Side-chain preferences of a nanobody modelled against a Dyadobacter RelE/ParE family toxin

The surface that the binder covers is largely helical, with a small contribution from a strand and a loop near the N-terminus. It mixes aromatic and aliphatic side chains with glutamates and arginines, and belongs to a RelE/ParE family toxin from a type II toxin-antitoxin system of Dyadobacter. The binder is a nanobody (VHH) of 123 residues. All structures and outcomes described here are computed predictions, untested by experiment.

Target sequence: MSLTIRWTTEAEESFGDVLNYLEEKWSERQVRKFVRTVNKVLQKIADFPYMFEASRTSLHVRKGFISKQCSLFYEVKDDTIILLYFWNNRRKPLSKKTDHN

Starting nanobody sequence: EVQLVESGGGLVKPGGSLRLSCAASGFTFSDYTMAWFRQAPGKEREFVSAISVNGRAYYARSVKGRFTISRDNAKNSLYLQMNSLRAEDTAVYYCAAVRDFPAFYLAGGQDYWGQGTLVTVSS

Computed backbone of the complex, before any changes:
């Protein structure tokens, strides 16, 4: 029994940003393969909502593996999969701001 | 019964403009990501543009900056404004709809198709 997928605005925007980045670096065929992979992982998550572990920093947020290039953050709420954010793993993590004090 | 009916195709000179329309019926239009695909003779159907239920637009690289997609949920209508047309834009243009959001990018992922409208860009 599959749960319903709900796309937040931030999930749509971040997915679009990942797509734009990949289109600059990859062939159209490779980008289509990436999109098929996303769709497949989302269907697996709908069938098995807890297949990915909860985040270390938030017990309700799960970090899903899409590919080496992309992670997905989602939560499970009221029989619904809420997609929160897609992350481009090739981006350098932001450094902490310099302390003011 | 689901219907997607395209209109607005025609003959236009290079550098010209056309506006395509797609009238939808038989399903809840506002729940679907709407897309345009095109197919030139002897080629596979390719993604042109899509607009999500939240109004975010997506474009193939070859049309970005020249084409603008829009939707009017009150009229169950999808539009494609095509500017700066080139010979390479000659194709049959198809309206399509999909519920599964990331599948909008894939011809094989669409739930519904229109019959197409021909756009010819020629001197």
């Amino acid at each position: 029994m599959s749960l319903t997928i709900r796309w937040t605005t931030e999930a749509e925007e971040s997915f679009g940003d990942v797509l734009n980045y990949l289109e600059e670096k990859w062939s159209e065929r490779q980008v289509r393969k990436f999109v098929r992979t996303v769709n497949k992982v989302l269907q697996k998550i709908a069938d098995f909502p807890y297949m990915f572990e909860a985040s270390r920093t938030s017990l309700h947020v799960r970090k899903g593996f899409i590919s080496k290039q992309c992670s997905l953050f989602y939560e499970v709420k009221d029989d619904t999969i809420i997609l929160l954010y897609f992350w481009n793993n090739r981006r350098k993590p932001l450094s902490k701001k310099t302390d003011h004090n | 019964e689901v219907q997607l009916v395209e209109s607005g195709g025609g003959l236009v000179k290079p550098g010209g403009s056309l506006r395509l329309s797609c009238a939808a019926s038989g399903f809840t239009f506002s729940d679907y990501t709407m897309a345009w695909f095109r197919q030139a003779p002897g080629k596979e159907r390719e993604f042109v543009s899509a607009i999500s239920v939240n109004g975010r637009a997506y474009y193939a690289r070859s049309v970005k900056g020249r084409f603008t997609i829009s939707r009017d949920n009150a009229k169950n209508s999808l539009y494609l404004q095509m500017n700066s047309l080139r010979a390479e834009d000659t194709a049959v243009y198809y309206c399509a709809a999909v519920r599964d959001f990331p599948a909008f990018y894939l011809a094989g992922g669409q739930d519904y198709w229109g019959q197409g409208t021909l756009v010819t860009v020629s001197s």

Residues are numbered sequentially along each chain, without an antibody numbering scheme. In the starting model, the nanobody's CDR2 meets the acidic target residues E12, E13 and D17, while CDR3 covers a more hydrophobic area that includes target W7, F15, V35, V38 and L42. Each round applies a mutation to the parent sequence, meaning the best design so far, and is judged against it.

1. Applied to the parent sequence, P102V is predicted to favor binding. The proline in CDR3 rests against target W7, F15, V38, N39 and L42, and the valine touches the same residues, so the contacts alone do not explain the gain. A branched side chain may fit this mostly nonpolar patch better, or the loop may benefit from losing the constraint of the proline ring. P102V is carried forward.

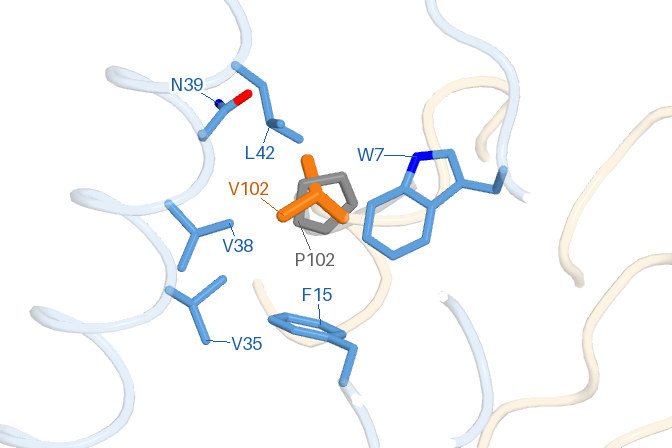
P102V among target W7, F15, V35, V38, N39 and L42, with the old side chain in gray, the new one in orange and target residues in blue. These views use one predicted model apiece and draw its polar contacts as dashes; the text counts only contacts that most of the models share.

2. With F101V, the predicted affinity of the binder for the target falls sharply. In the parent, this CDR3 phenylalanine lies against target W7 and E12; with valine, the nanobody cannot be placed reliably on the target. The shorter side chain probably cannot replace the broad surface that a ring offers to a tryptophan. F101 is retained.

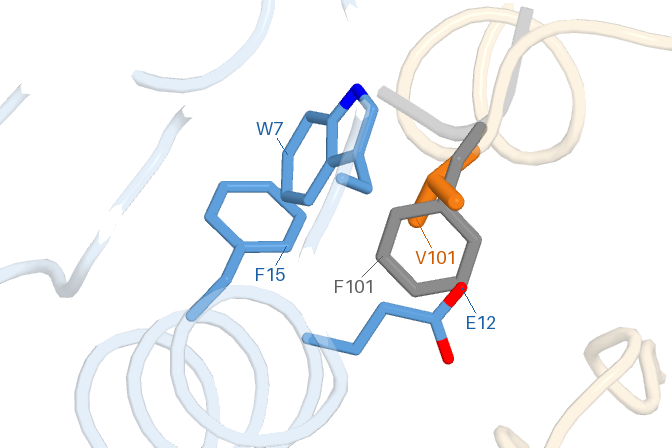
F101V beside target W7, E12 and F15.

3. Consider L106G. Relative to the parent sequence, the computed affinity is greatly lowered. The leucine, also in CDR3, contacts target R32 and V35, whereas the glycine variant has no dependable binding geometry. Glycine removes the side chain and makes the backbone more flexible, and either effect could account for the loss. The mutation is discarded.

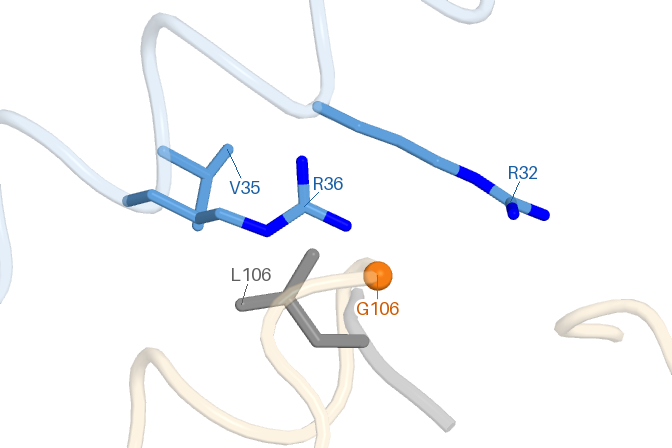
L106G with target R32, V35 and R36.

4. With D100Q, the design is predicted to rank about level with the parent sequence as a binder. The CDR3 aspartate only grazes target W7 and N39, and the glutamine makes no persistent contact. Removing the charge and lengthening the side chain seem to matter little at so peripheral a position. The parent keeps D100.

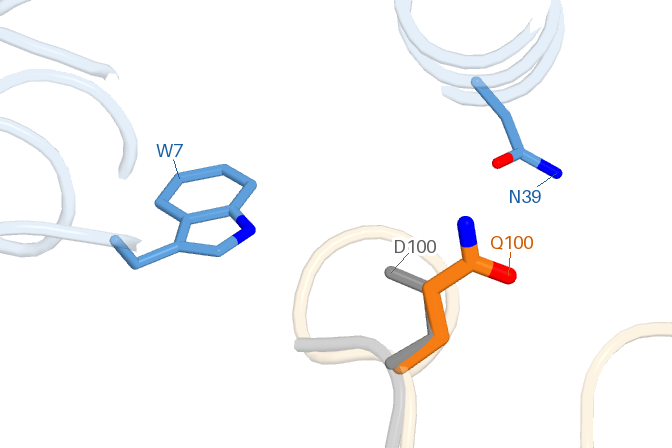
D100Q near target W7 and N39.

5. Due to Y105W, the modelled interaction is severely undermined. The CDR3 tyrosine hydrogen-bonds to target E23 while lying against V31, R32 and V35, and the tryptophan variant yields no trustworthy arrangement of the complex. The indole is larger and carries its hydrogen-bond donor in a different place, so it plausibly cannot satisfy the polar and nonpolar partners together. Y105 stays.

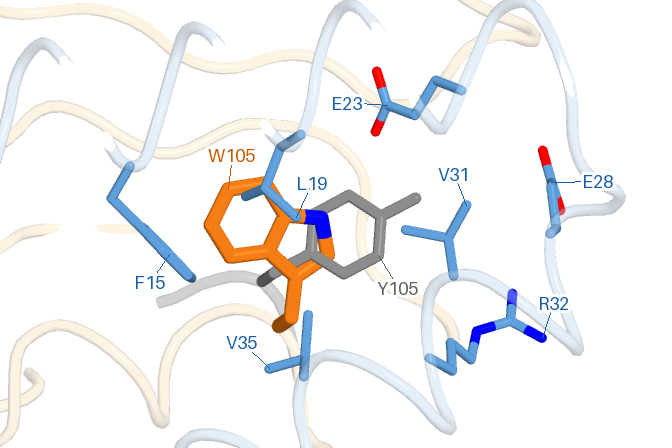
Y105W amid target F15, L19, E23, E28, V31, R32 and V35.

6. L106F is expected to weaken the complex with the target considerably. Where leucine touches target R32 and V35, phenylalanine touches V35 and R36. Nearby, binder F104 loses its contact with target F15, and binder Y105 its contact with target V31. This suggests that the ring is accommodated only by disturbing the neighboring part of CDR3. The parent is unchanged.

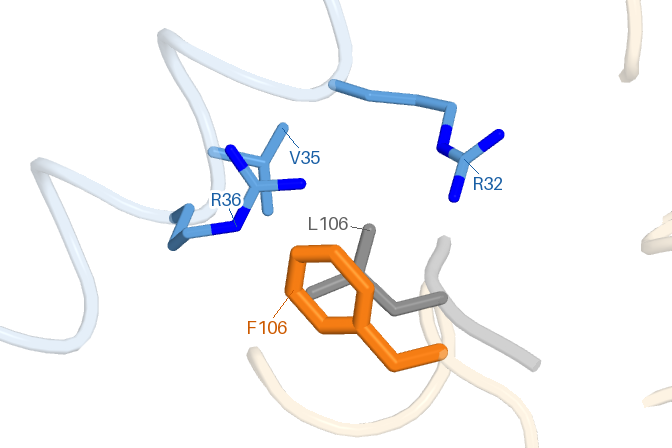
L106F against target R32, V35 and R36.

7. Applied to the parent sequence, Y105E strongly disfavors predicted binding. The tyrosine's hydrogen bond to target E23 and its packing against V31, R32 and V35 give way to a complex that cannot be modelled with confidence. Glutamate lacks the ring and would bring a negative charge near target E23 and E28, both likely penalties. The mutation is not kept.

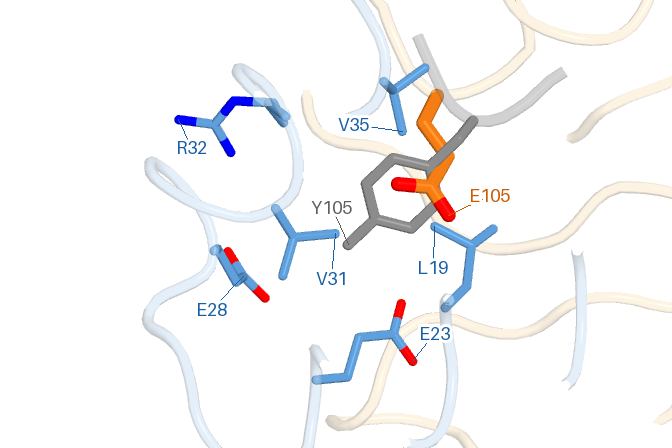
Y105E with target L19, E23, E28, V31, R32 and V35.

8. With L106E, the computed affinity for the target drops steeply. Target R32 and R36 might seem to invite an acidic partner, yet the variant settles into no reliable position. The leucine's nonpolar contact with target V35, and presumably with the aliphatic stem of R32, appears to be worth more than a possible salt bridge. L106 remains.

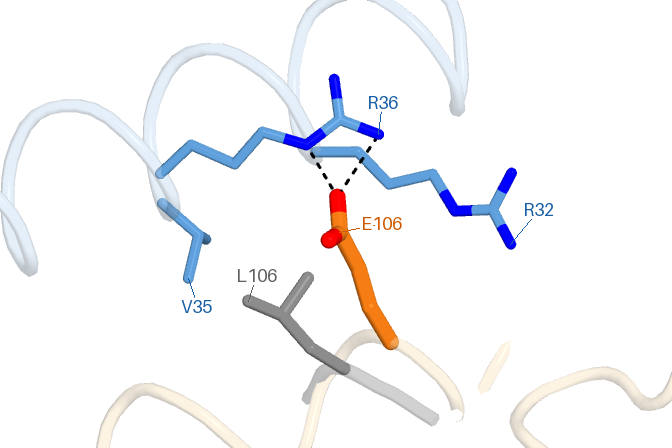
L106E alongside target R32, V35 and R36.

9. Consider L106M. Relative to the parent sequence, the predicted affinity is much lower. Like phenylalanine, methionine keeps the contact with target V35 but exchanges R32 for R36. Hydrophobicity alone therefore seems insufficient, and the results for glycine, phenylalanine, glutamate and methionine together point to a need for leucine's size and branched shape. The parent stands.

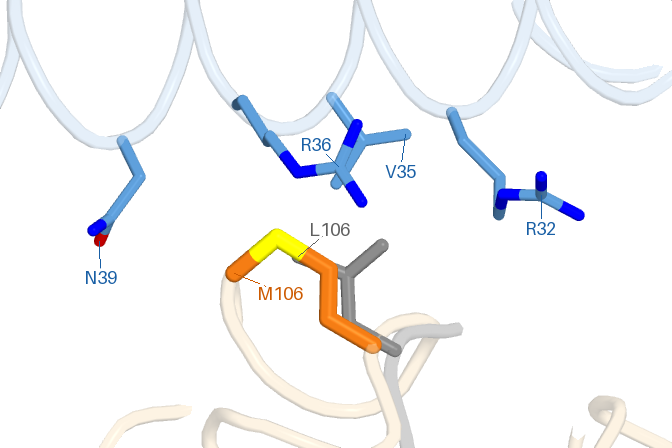
L106M near target R32, V35, R36 and N39.

10. With R56N, the design is predicted to rank far above the parent sequence as a binder. The CDR2 arginine lies against target E13 and forms salt bridges with E13 and D17. Asparagine instead hydrogen-bonds to target E12, which binder S52 and N54 already engage. Elsewhere, framework E44 gains a salt bridge with target R32, while binder R61 loses its hydrogen bond to the backbone of target E23 and binder V102 no longer touches target F15. Exposed salt bridges often contribute little, and a short amide that extends the network around E12 may be the better bargain, although the distant changes could also contribute. R56N joins P102V in the parent.

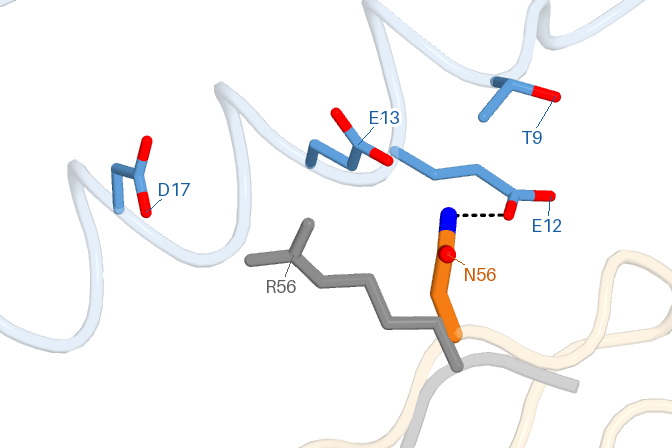
R56N with target T9, E12, E13 and D17.

11. Due to F101S, the predicted interaction is badly undermined. Serine keeps no lasting contact with the target, so the ring's packing against target W7 and E12 is forfeited. Binder V102 regains target F15, but binder F104 parts from target L19. As with valine, a small side chain seems unable to fill the space of the ring, and F101 is kept.

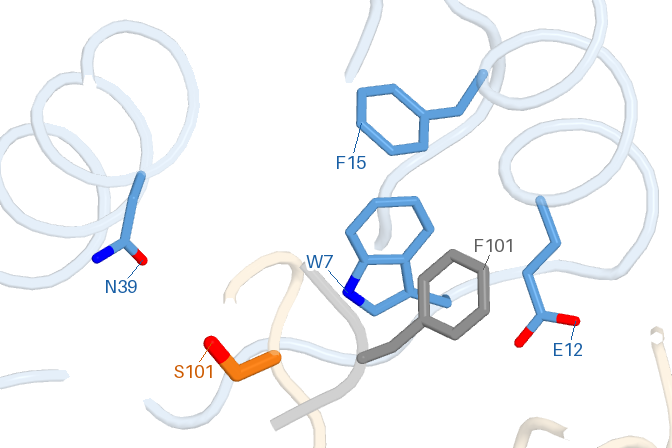
F101S beside target W7, E12, F15 and N39.

12. S52M is expected to weaken the complex greatly. The CDR2 serine hydrogen-bonds to target E12, and with methionine the placement of the nanobody becomes uncertain. Methionine cannot donate that bond, and its bulk may crowd the other CDR2 residues gathered around the glutamate; this round does not separate the two effects. The serine stays.

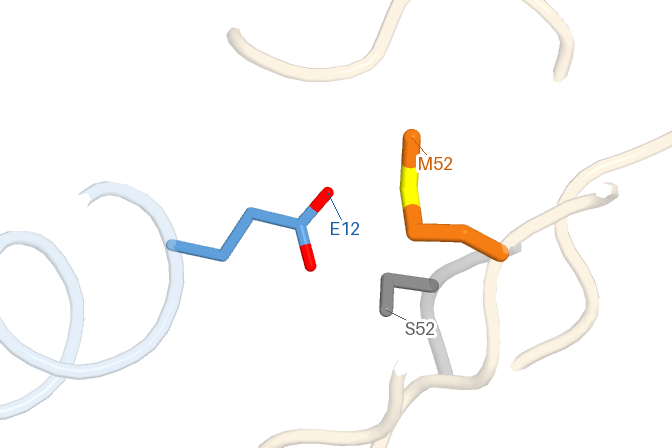
S52M next to target E12.

13. Applied to the parent sequence, Y105M disfavors binding in the model. Methionine still touches target V35 but gives up the hydrogen bond to E23 and the contacts with V31 and R32. The salt bridge between binder E44 and target R32 also disappears. A flexible nonpolar chain apparently performs only part of the tyrosine's role, and the mutation is dropped.

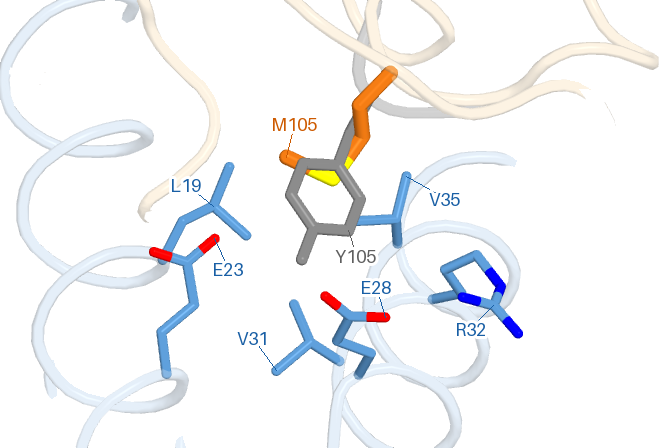
Y105M among target L19, E23, E28, V31, R32 and V35.

14. With F101N, the modelled affinity falls a long way. The phenylalanine's contacts with target W7 and E12 have no counterpart that can be assessed, because the variant finds no convincing bound position. Valine, serine and asparagine differ in polarity but all fare poorly, which implicates the loss of the large aromatic surface. The parent retains F101.

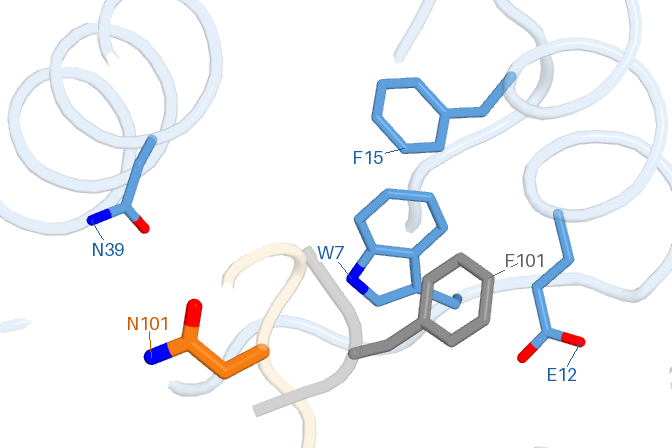
F101N with target W7, E12, F15 and N39.

15. Consider A103V. Relative to the parent sequence, the predicted affinity is raised. The CDR3 alanine has no consistent contact with the target, whereas valine reaches target N39. Binder Y105 also gains a contact with target E28. The added methyl groups probably fill unused space at the interface and may help to seat the loop. A103V is carried forward with R56N and P102V.

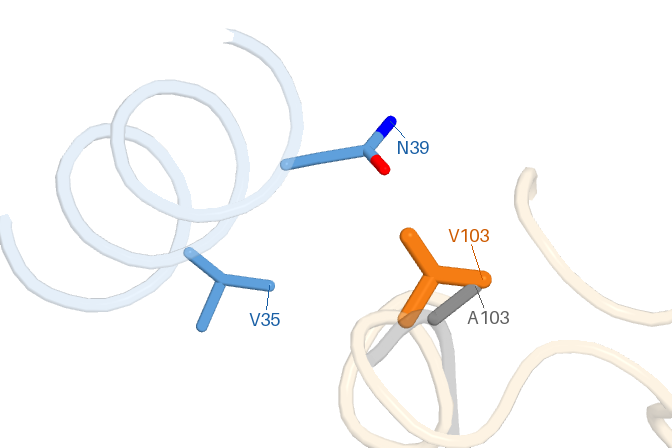
A103V near target V35 and N39.

16. With F104L, the design is expected to rank far below the parent sequence as a binder. The CDR3 phenylalanine rests on target F15 and L19; leucine holds neither, and the nanobody shifts on the target. Binder N54 gains a hydrogen bond to the backbone of target W7, binder N56 gains one to target T9, and binder Y58 moves its bond from the backbone of target E12 to the side chain. Framework E44 loses its salt bridge with target R32, and framework E46 moves away from the like-charged target E28. The new polar contacts evidently do not compensate, which suggests that the ring helps to set the binder's orientation. F104 is retained.

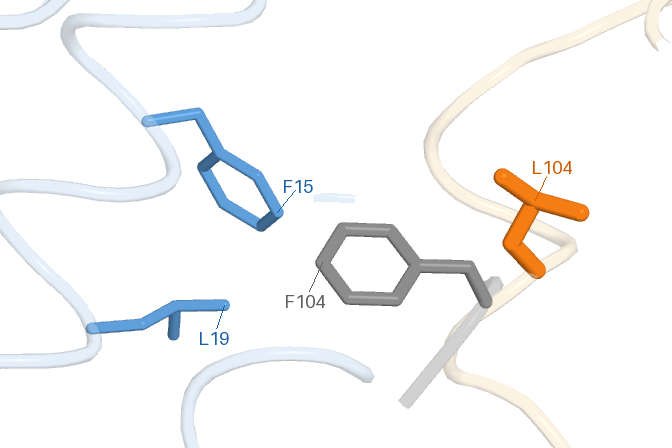
F104L beside target F15 and L19.

17. Due to Y105F, the computed interaction is heavily undermined. Only a hydroxyl is removed, yet the hydrogen bond to target E23 and the contacts with E28, V31 and R32 all go, leaving V35. Binder N54 gains a hydrogen bond to the backbone of target W7, and binder V102 touches target F15. Meanwhile binder E44, E46 and Y58 separate from target R32, E28 and G16, respectively. The hydroxyl probably anchors the ring where it can pack fully, a combination that tryptophan, glutamate and methionine also fail to supply. The mutation is not adopted.

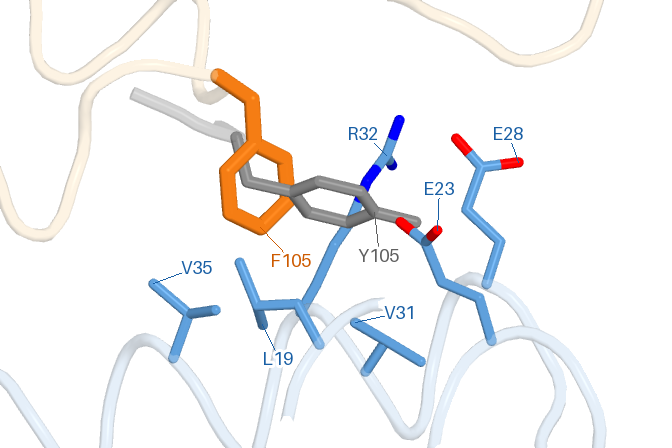
Y105F amid target L19, E23, E28, V31, R32 and V35.

The best design overall is R56N+P102V+A103V. It is predicted to bind far better than the starting nanobody, and its interface is modelled with confidence.

Final nanobody sequence: EVQLVESGGGLVKPGGSLRLSCAASGFTFSDYTMAWFRQAPGKEREFVSAISVNGNAYYARSVKGRFTISRDNAKNSLYLQMNSLRAEDTAVYYCAAVRDFVVFYLAGGQDYWGQGTLVTVSS

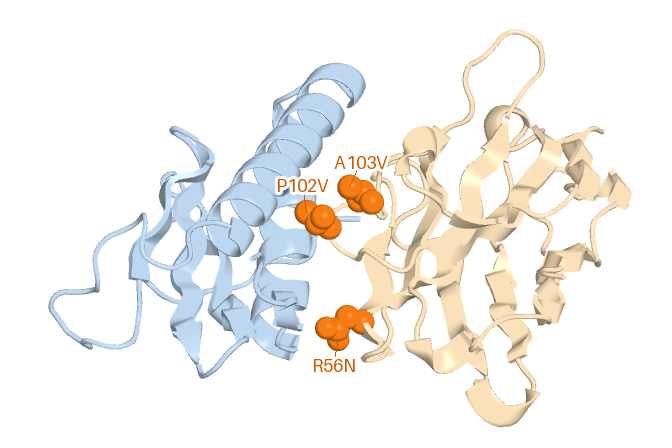
The whole final complex, with the target in pale blue, the binder in pale orange and the side chains of R56N+P102V+A103V as orange spheres.

Against this target, the predictions favor a hydrophobic CDR3 with closely specified shapes. Binder position 101 calls for phenylalanine against target W7 and E12, and position 104 for phenylalanine against target F15 and L19. Position 105 calls for tyrosine, which bonds to target E23 while covering E28, V31, R32 and V35, and position 106 for leucine against target R32 and V35. Between the rings, valine is preferred to proline at 102, facing target W7, V38, N39 and L42, and to alanine at 103, facing target N39. Binder position 100 accepts aspartate and glutamine about equally.

In CDR2, the predictions favor compact polar side chains converging on target E12: binder S52, N54 and N56, supported by the bond from binder Y58 to that glutamate's backbone. They disfavor methionine at 52 and, despite its salt bridges, arginine at 56. In CDR3 they argue against shrinking the aromatic residues, removing the tyrosine hydroxyl, or placing an acid at 105 or 106. Even seemingly conservative mutations such as F104L, Y105F and L106M carry a large predicted cost, so matching the chemical class of a side chain is unlikely to be enough on this surface.